The target is an EthD domain-containing protein from Sordariomycetes.

Target sequence: MTYSVLIFTYRKPGTTPEQFRAHYESSHVPLIKEIVGKHFPLSHTRRYIHRTVGKAEGTERNAKSPASVLMGTQADFEYDALAELTFPDVGAFQTFFSIAQQPKNAARIAADEEKFLDRSKTSAVIVGETLVATK

Starting nanobody, with each chain numbered sequentially: EVQVVESGGGLVQPGGSLRLSCAASGFTDSLRYLPMGWYRQAPGNQHERVAIILLNGFTDYPDSVKGRFTISRDNAKNTGYLQMNSLKSEDTAVYYCAASKGIFFEPDYWGQGTQVTVSS

In silico complex, binder last:
């Protein structure tokens, strides 16, 4: 049974959604891959909230970059990206985590996060069960 | 802003035990708890990480203290603890509580330190 983690991230104040996405894709994910090598997850999926140029109420962070909300509020979607990291099992996740936790590696990761994330808002959670229905 | 304050240091004989406490406070988002950790520094040495704990209870320890030190947290009190057993003279150091804004623990907030001295 696979083991997955979700990570919710918010762009650094003063940056655009495009700058956030560009840095995540071109710098951050490659850095993680470099640090952990063969222990990189089976997949590292980033899902970026679709934002437009416009005026939004109910959010200071995204007042000029509203989310395309189908139902709910702008406040419900203040994060810019939801990442899902999937591992073969908990042991594989633990090895990945242990390597990233090594002091020099953690310092490199944090320094890169400071370039594009609002680290005060980042959160992460373990997925309980992943079930798929297909047509 | 986050502040962390240590307590519980002191003088203890080899083989003895101490329990350090770390009180954490001050978030603009009052519902967030940070990963916590403990570091130590003896004179002339660099900081050595001795324990970290995530909110879900995941911990990590270097071999030098594994099996002797236990980190724990009481989220209701926003307090972390380091139980140190089977203390050795090489455990003598200033111990610092730290908190991190990331799950890959890099200290963002440090306490002022509490002295632990292991001697007969």
């Amino acid at each position: 049974m696979t083991y997955s983690v979700l990570i919710f991230t918010y762009r650094k104040p003063g940056t655009t959604p495009e700058q956030f996405r560009a840095h995540y894709e071109s710098s951050h994910v490659p850095l993680i891959k470099e640090i952990v090598g063969k222990h990189f997850p089976l997949s590292h999926t980033r899902r970026y909230i679709h934002r437009t140029v416009g005026k939004a109420e109910g959010t200071e962070r995204n007042a000029k970059s509203p989310a395309s909300v189908l139902m709910g509020t702008q406040a419900d979607f203040e994060y810019d990206a939801l990442a899902e990291l999937t591992f073969p099992d908990v042991g594989a996740f633990q090895t990945f985590f242990s390597i990233a936790q090594q002091p020099k590696n953690a310092a490199r990761i944090a320094a890169d996060e400071e370039k594009f994330l609002d680290r005060s808002k980042t959160s992460a959670v373990i997925v309980g069960e992943t079930l798929v229905a297909t047509k | 802003e986050v502040q962390v304050v240590e307590s519980g240091g002191g003088l203890v004989q080899p083989g003895g035990s101490l329990r350090l406490s770390c009180a954490a406070s001050g978030f603009t988002d009052s519902l967030r708890y940070l990963p916590m950790g403990w570091y130590r520094q003896a004179p002339g040495n660099q900081h050595e990480r001795v324990a970290i704990i995530l909110l879900n209870g995941f911990t990590d320890y270097p071999d030098s203290v594994k099996g002797r030190f236990t980190i724990s947290r009481d989220n209701a009190k926003n307090t972390g603890y380091l139980q140190m057993n089977s203390l050795k003279s090489e455990d003598t150091a200033v111990y610092y509580c730290a908190a991190s804004k990331g799950i890959f623990f890099e200290p963002d907030y440090w306490g002022q330190g509490t002295q632990v001295t292991v001697s007969s």

The structures and binding changes we discuss are computed predictions, not laboratory measurements.

We begin with R32S+K101D, in the binder's CDR1 and CDR3. For this variant, the interface is predicted to bind far worse. In the starting design, R32 hydrogen-bonds to the backbone of target S120, K121 and T122, while K101 rests against target R119, a like charge. An aspartate there looks attractive on paper, but serine is probably too short to replace the arginine's hydrogen bonds. The variant has no reliable placement on the target, so we cannot separate these effects. The starting design remains our baseline.

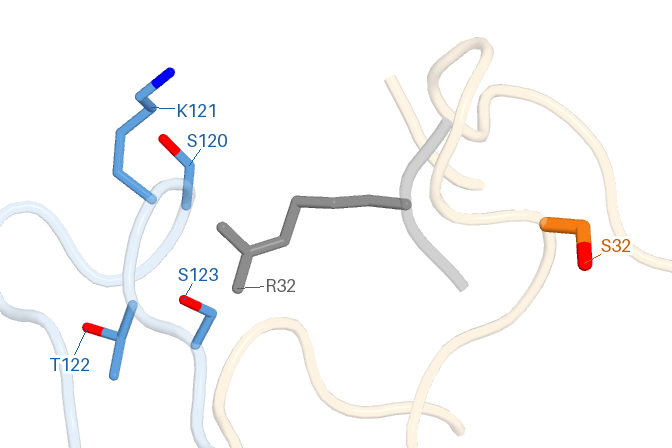
R32S beside target S120, K121 and T122, with the variant overlaid on the earlier pose, the old side chain gray, the new one orange and target residues blue. Only one of the repeated predictions is pictured each time, with dashes for its possible hydrogen bonds; the text counts only contacts that most of the models share.

Next is E106D+D108L, both in CDR3. Its predicted affinity, set against the baseline, comes out far behind. Binder E106 lies along target helix residues A106, A107 and A110, and the shorter aspartate reaches only A110. Leucine at 108 gives up a salt bridge to target R119 and finds no lasting partner. Binder F58 and D60 pick up target V90 and S98, apparently without making up the difference, and we keep neither replacement.

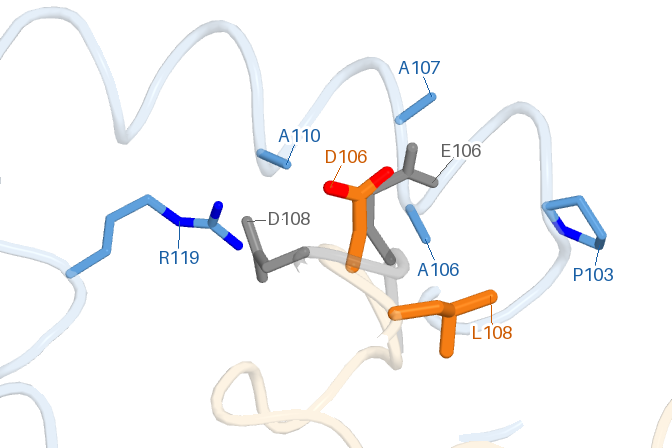
E106D+D108L with target A106, A107, A110 and R119.

Introducing F104I+E106K into CDR3 sharply lowers the predicted affinity. Binder F104 sits in a hydrophobic patch formed by target F96, F97, A100 and I109, which isoleucine would probably fill less well. Lysine meanwhile reverses the charge at 106. Either could be responsible, since no dependable complex emerges, and the baseline stands.

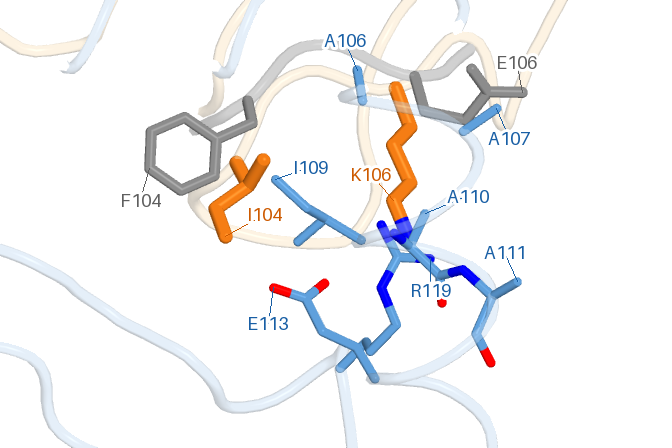
F104I+E106K overlaid on the earlier pose, near target A106, I109, A110 and R119.

In CDR2, the I52Q+F58T variant is predicted to bind worse. Binder I52 leans on target Q101, and glutamine does not hold that contact. The hydrogen bond from binder framework residue R49 to the Q101 backbone also disappears. Position 58, previously without a stable partner, now just grazes target Q94. Binder L54 gains Q101 and N56 gains target Q94 and F97, so the loop seems to trade its contacts for a less useful set. We leave both replacements behind.

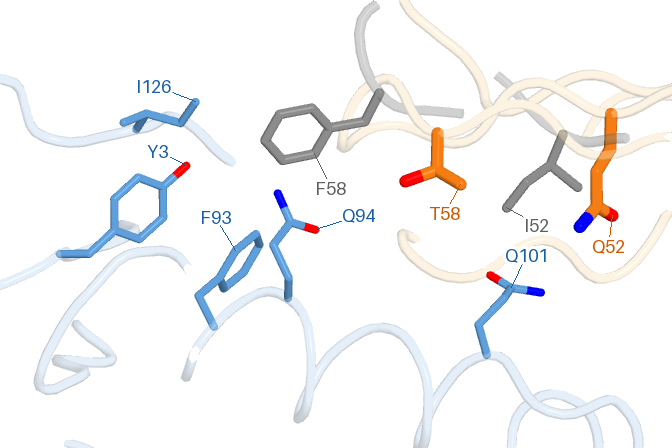
I52Q+F58T with target F93, Q94 and Q101.

The computed affinity of R32Q+F105Q, spanning CDR1 and CDR3, falls far behind the baseline. Glutamine has less reach than the arginine that bonds to the target backbone around S120. Binder F105 hydrogen-bonds to target Q101 through its own backbone, which glutamine could also do, although the ring may help shape the loop. With no trustworthy pose we cannot assign the loss, and the baseline is unchanged.

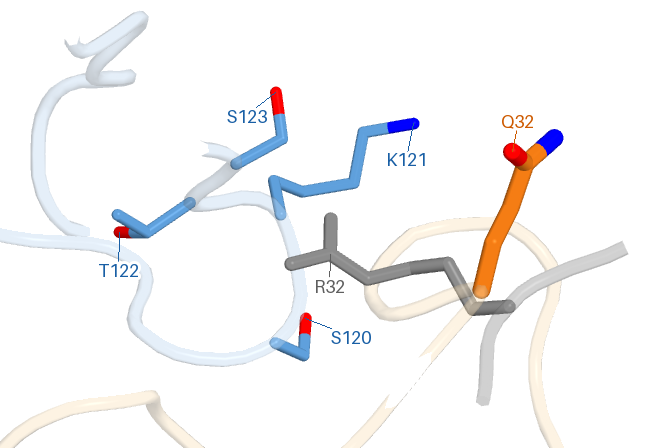
R32Q overlaid on the earlier pose, beside target S120, K121 and T122.

Introducing I103L into CDR3 raises the predicted affinity. Isoleucine touches target F97 and A124 and makes a backbone hydrogen bond to target Q101. Leucine retains only F97 here, but its neighbor F104 gains target A106. The two side chains are equal in size, so perhaps moving the branch away from the backbone lets the loop settle more comfortably. This design becomes the baseline.

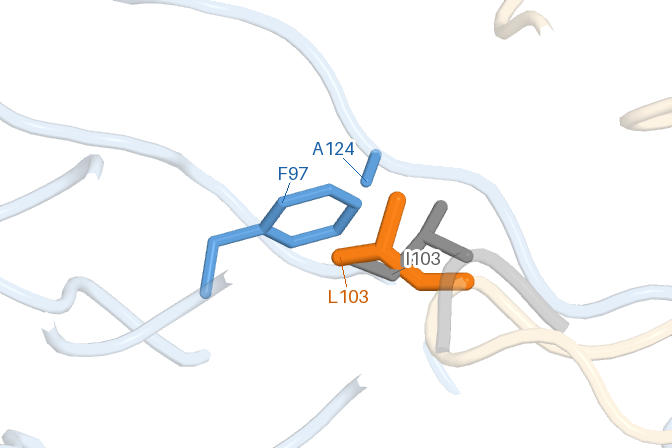
I103L with target F97 and A124.

For L55N+K101H, the modelled interface binds better. Position 55, in CDR2, has no persistent target contact before or after. In CDR3, histidine keeps the lysine's packing against target R119 and S120 while being mostly uncharged. Relief of repulsion from R119 is a plausible explanation, though the pair does not isolate it. Both replacements go forward.

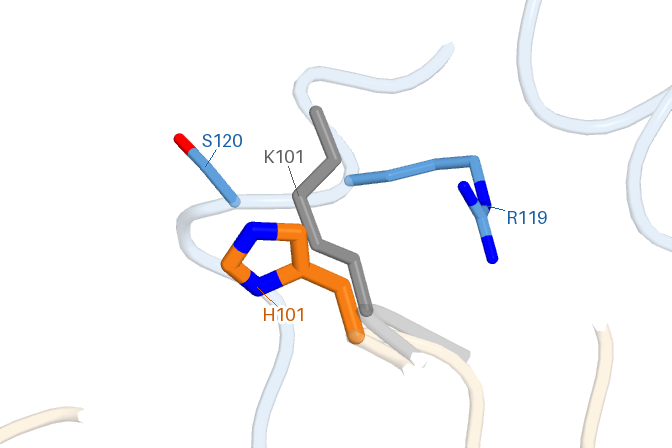
K101H with target R119 and S120.

Now L103I puts isoleucine back, and its predicted affinity comes out behind. In this baseline, L103 rests on target F97 and has the backbone hydrogen bond to target Q101. Isoleucine merely brushes F97 and A124. Binder F104 also loses target A106, and F105 loses its backbone bond to Q101. The shape of residue 103 thus appears to influence its neighbors in both backgrounds, and we keep leucine.

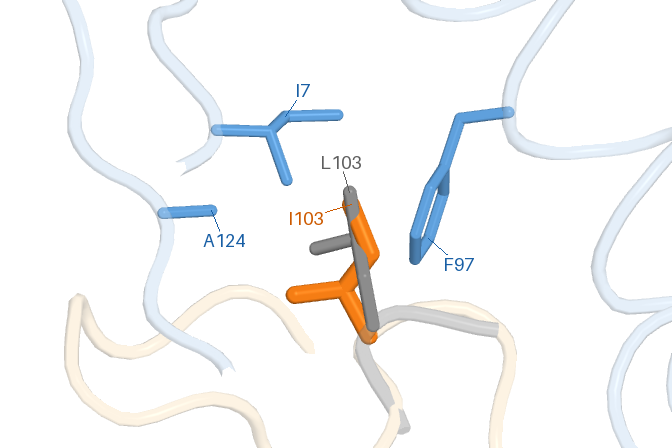
L103I with target I7, F97 and A124.

Introducing L103Y+F105N greatly lowers the expected affinity. These residues flank binder F104, and both normally bond to target Q101 through their backbones. Tyrosine may be too bulky against target F97, or asparagine may fail to support the loop. The variant finds no convincing pose that could tell us which, so we stay with the baseline.

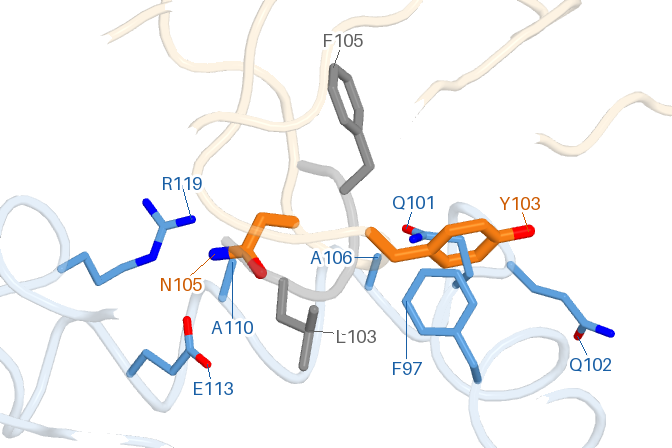
L103Y+F105N overlaid on the earlier pose, near target F97, Q101, A110 and R119.

For L54D, in CDR2, the interface is predicted to bind about the same. Leucine lies against target F97, which aspartate hardly reaches. Around target Q101, binder I52 drops out while F58 and F104 move in. That reshuffling may offset the lost hydrophobic contact. With no clear gain, L54 stays.

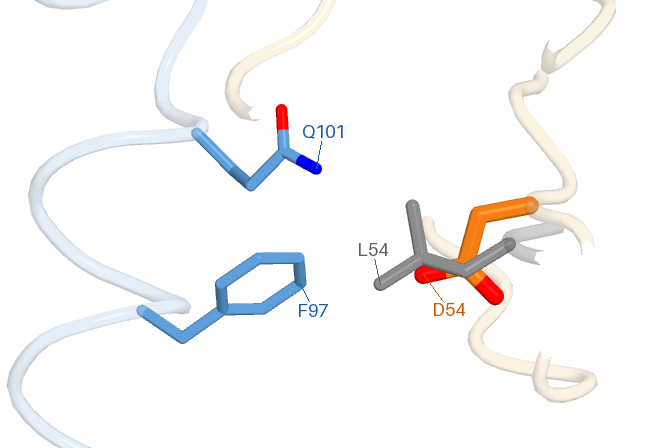
L54D with target F97 and Q101.

The predicted affinity of D60E, also in CDR2, comes out ahead. Aspartate has no steady partner, whereas glutamate hydrogen-bonds to target S98 and lies against Q101. Binder L103 also picks up target A124. Because the charge is unchanged, the benefit probably comes from the reach of an extra methylene group. E60 joins the baseline.

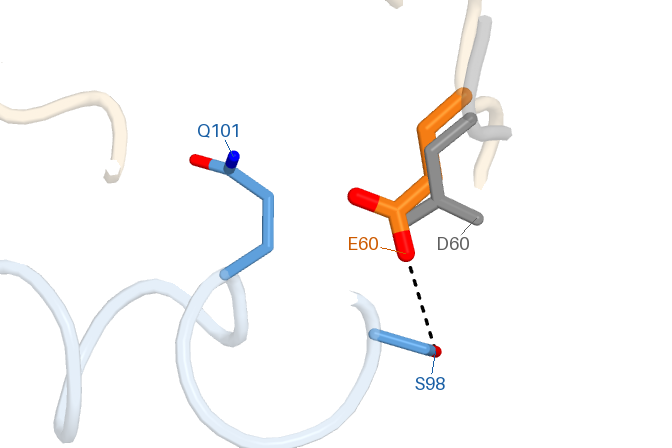
D60E with target S98 and Q101.

Introducing I52L+F105E lowers the computed affinity by a wide margin. Both original residues engage target Q101, I52 by packing and F105 through its backbone. Exchanging an aromatic ring for a charge is the more drastic replacement, but position 103 shows that even isoleucine and leucine can behave differently. The complex is too uncertain to settle the matter, and neither is retained.

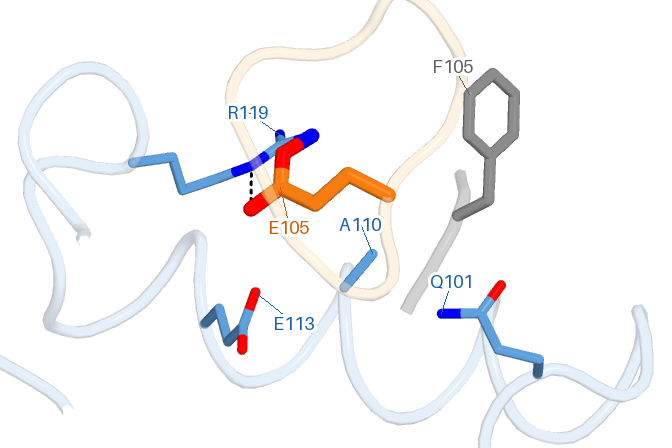
F105E with target Q101, A110, E113 and R119.

For N56A, in CDR2, the modelled interface binds worse. Asparagine and alanine both only skim target I126, so the direct contacts do not explain this. Elsewhere, binder L103 loses target A124 and F58 gains target Q94, which might reflect a small shift in how the loops sit. We keep N56.

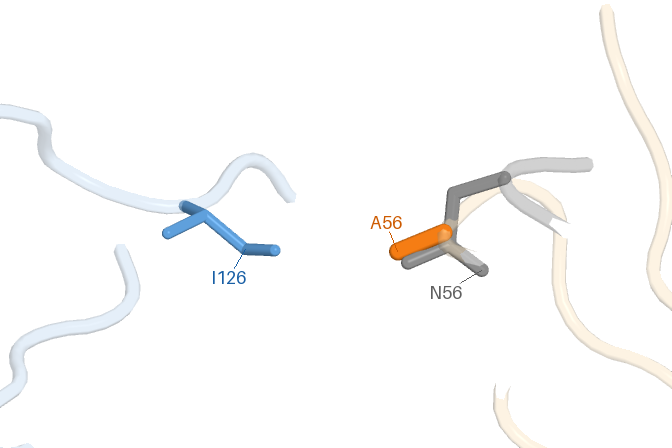
N56A with target I126.

The expected affinity of N55P+F58M, again in CDR2, comes out ahead of the baseline. Where F58 has no stable contact, methionine settles against target F93 and F97. A flexible, sulfur-containing chain is well suited to such aromatic surfaces. Position 55 still has no regular partner, although proline could stiffen the loop, and binder F104 gains target Q101. The credit belongs to the pair, and both enter the baseline.

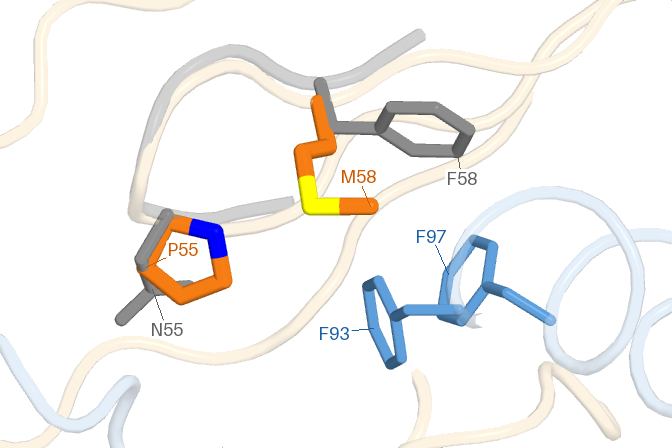
N55P+F58M with target F93 and F97.

Introducing F104Y into CDR3 steeply lowers the predicted affinity. The ring still meets target F96, F97, A100, Q101 and I109, losing only A106. However, binder L103 and F105 both lose their backbone hydrogen bonds to Q101, and R49 stops packing against it. New bonds from binder R49 and E60 to Q101, and a contact between I52 and target F97, do not rescue it. The hydroxyl probably fits this hydrophobic patch poorly and displaces the loop. Phenylalanine stays.

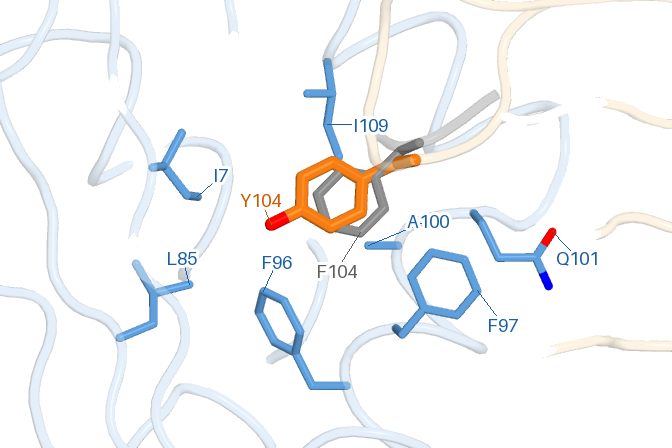
F104Y with target F96, F97, A100, Q101 and I109.

For E60N, the interface is predicted to bind worse. In the current baseline, glutamate rests against target S98, while asparagine makes only glancing contact with S98 and Q101. Binder M58 loses target F97, L103 loses its backbone bond to Q101, and target A106 passes from binder F104 to E106. Both aspartate and asparagine trail glutamate here, which suggests that length matters. We retain E60.

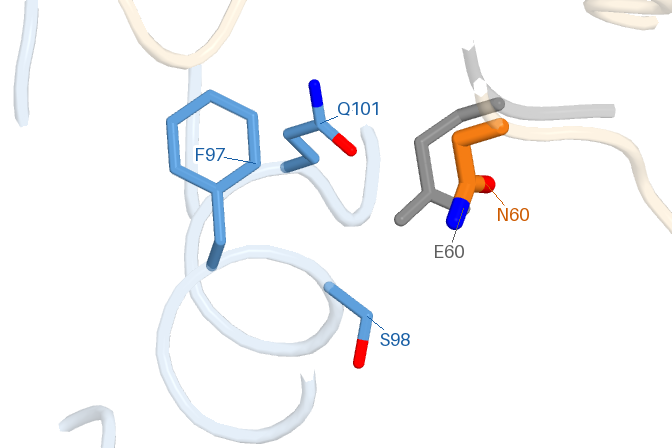
E60N with target F97, S98 and Q101.

The computed affinity of F105W+D108T, in CDR3, comes out far behind. Tryptophan enlarges a residue whose backbone bonds to target Q101. Threonine removes a like charge near target E114, but also forfeits the salt bridge to target R119. No credible pose remains to distinguish these effects, and the baseline holds.

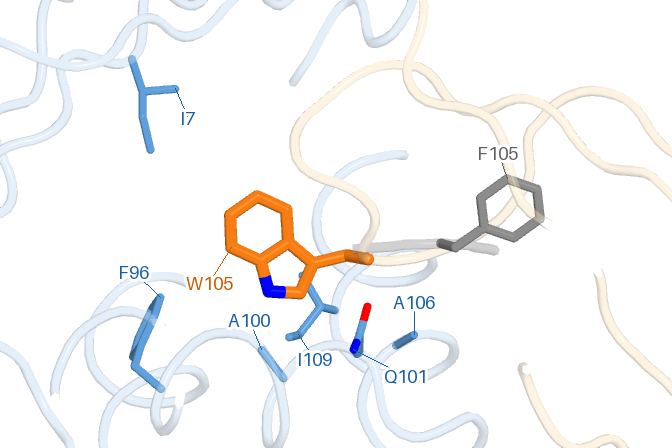
F105W with target F96, A100, Q101, A106 and I109.

The best design of the series therefore carries L55P+F58M+D60E+K101H+I103L relative to the start. It is predicted to bind far better than the starting nanobody, and its interface is modelled with confidence.

Final sequence: EVQVVESGGGLVQPGGSLRLSCAASGFTDSLRYLPMGWYRQAPGNQHERVAIILPNGMTEYPDSVKGRFTISRDNAKNTGYLQMNSLKSEDTAVYYCAASHGLFFEPDYWGQGTQVTVSS

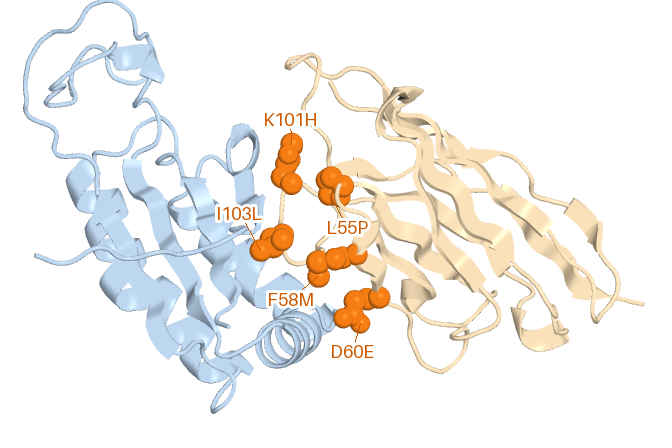
The whole final complex, with the target pale blue, the binder pale orange and side chains that differ from the start as orange spheres.

So what does this target want? The predictions favor a hydrophobic center in the binder's CDR3: phenylalanine at 104 among target F96, F97, A100 and I109, and leucine at 103 against F97. They favor keeping target Q101 engaged by the backbones of binder 103 and 105, along with R49 and I52. In CDR2 they prefer glutamate at 60, long enough to reach target S98, asparagine at 56, and methionine at 58 against target F93 and F97, tested together with proline at 55. Position 54 tolerates aspartate as well as leucine. Toward target R119 to T122, the favored arrangement has arginine at binder 32 for hydrogen bonds to the backbone, a mostly neutral histidine at 101 and aspartate at 108 for the salt bridge.

The predictions argue against tyrosine at binder 104, isoleucine at 103, alanine at 56 and shorter side chains at 60. They also favor leaving R32, I52, F105, E106 and D108 alone, with less certainty about each, because those residues are only ever replaced alongside another.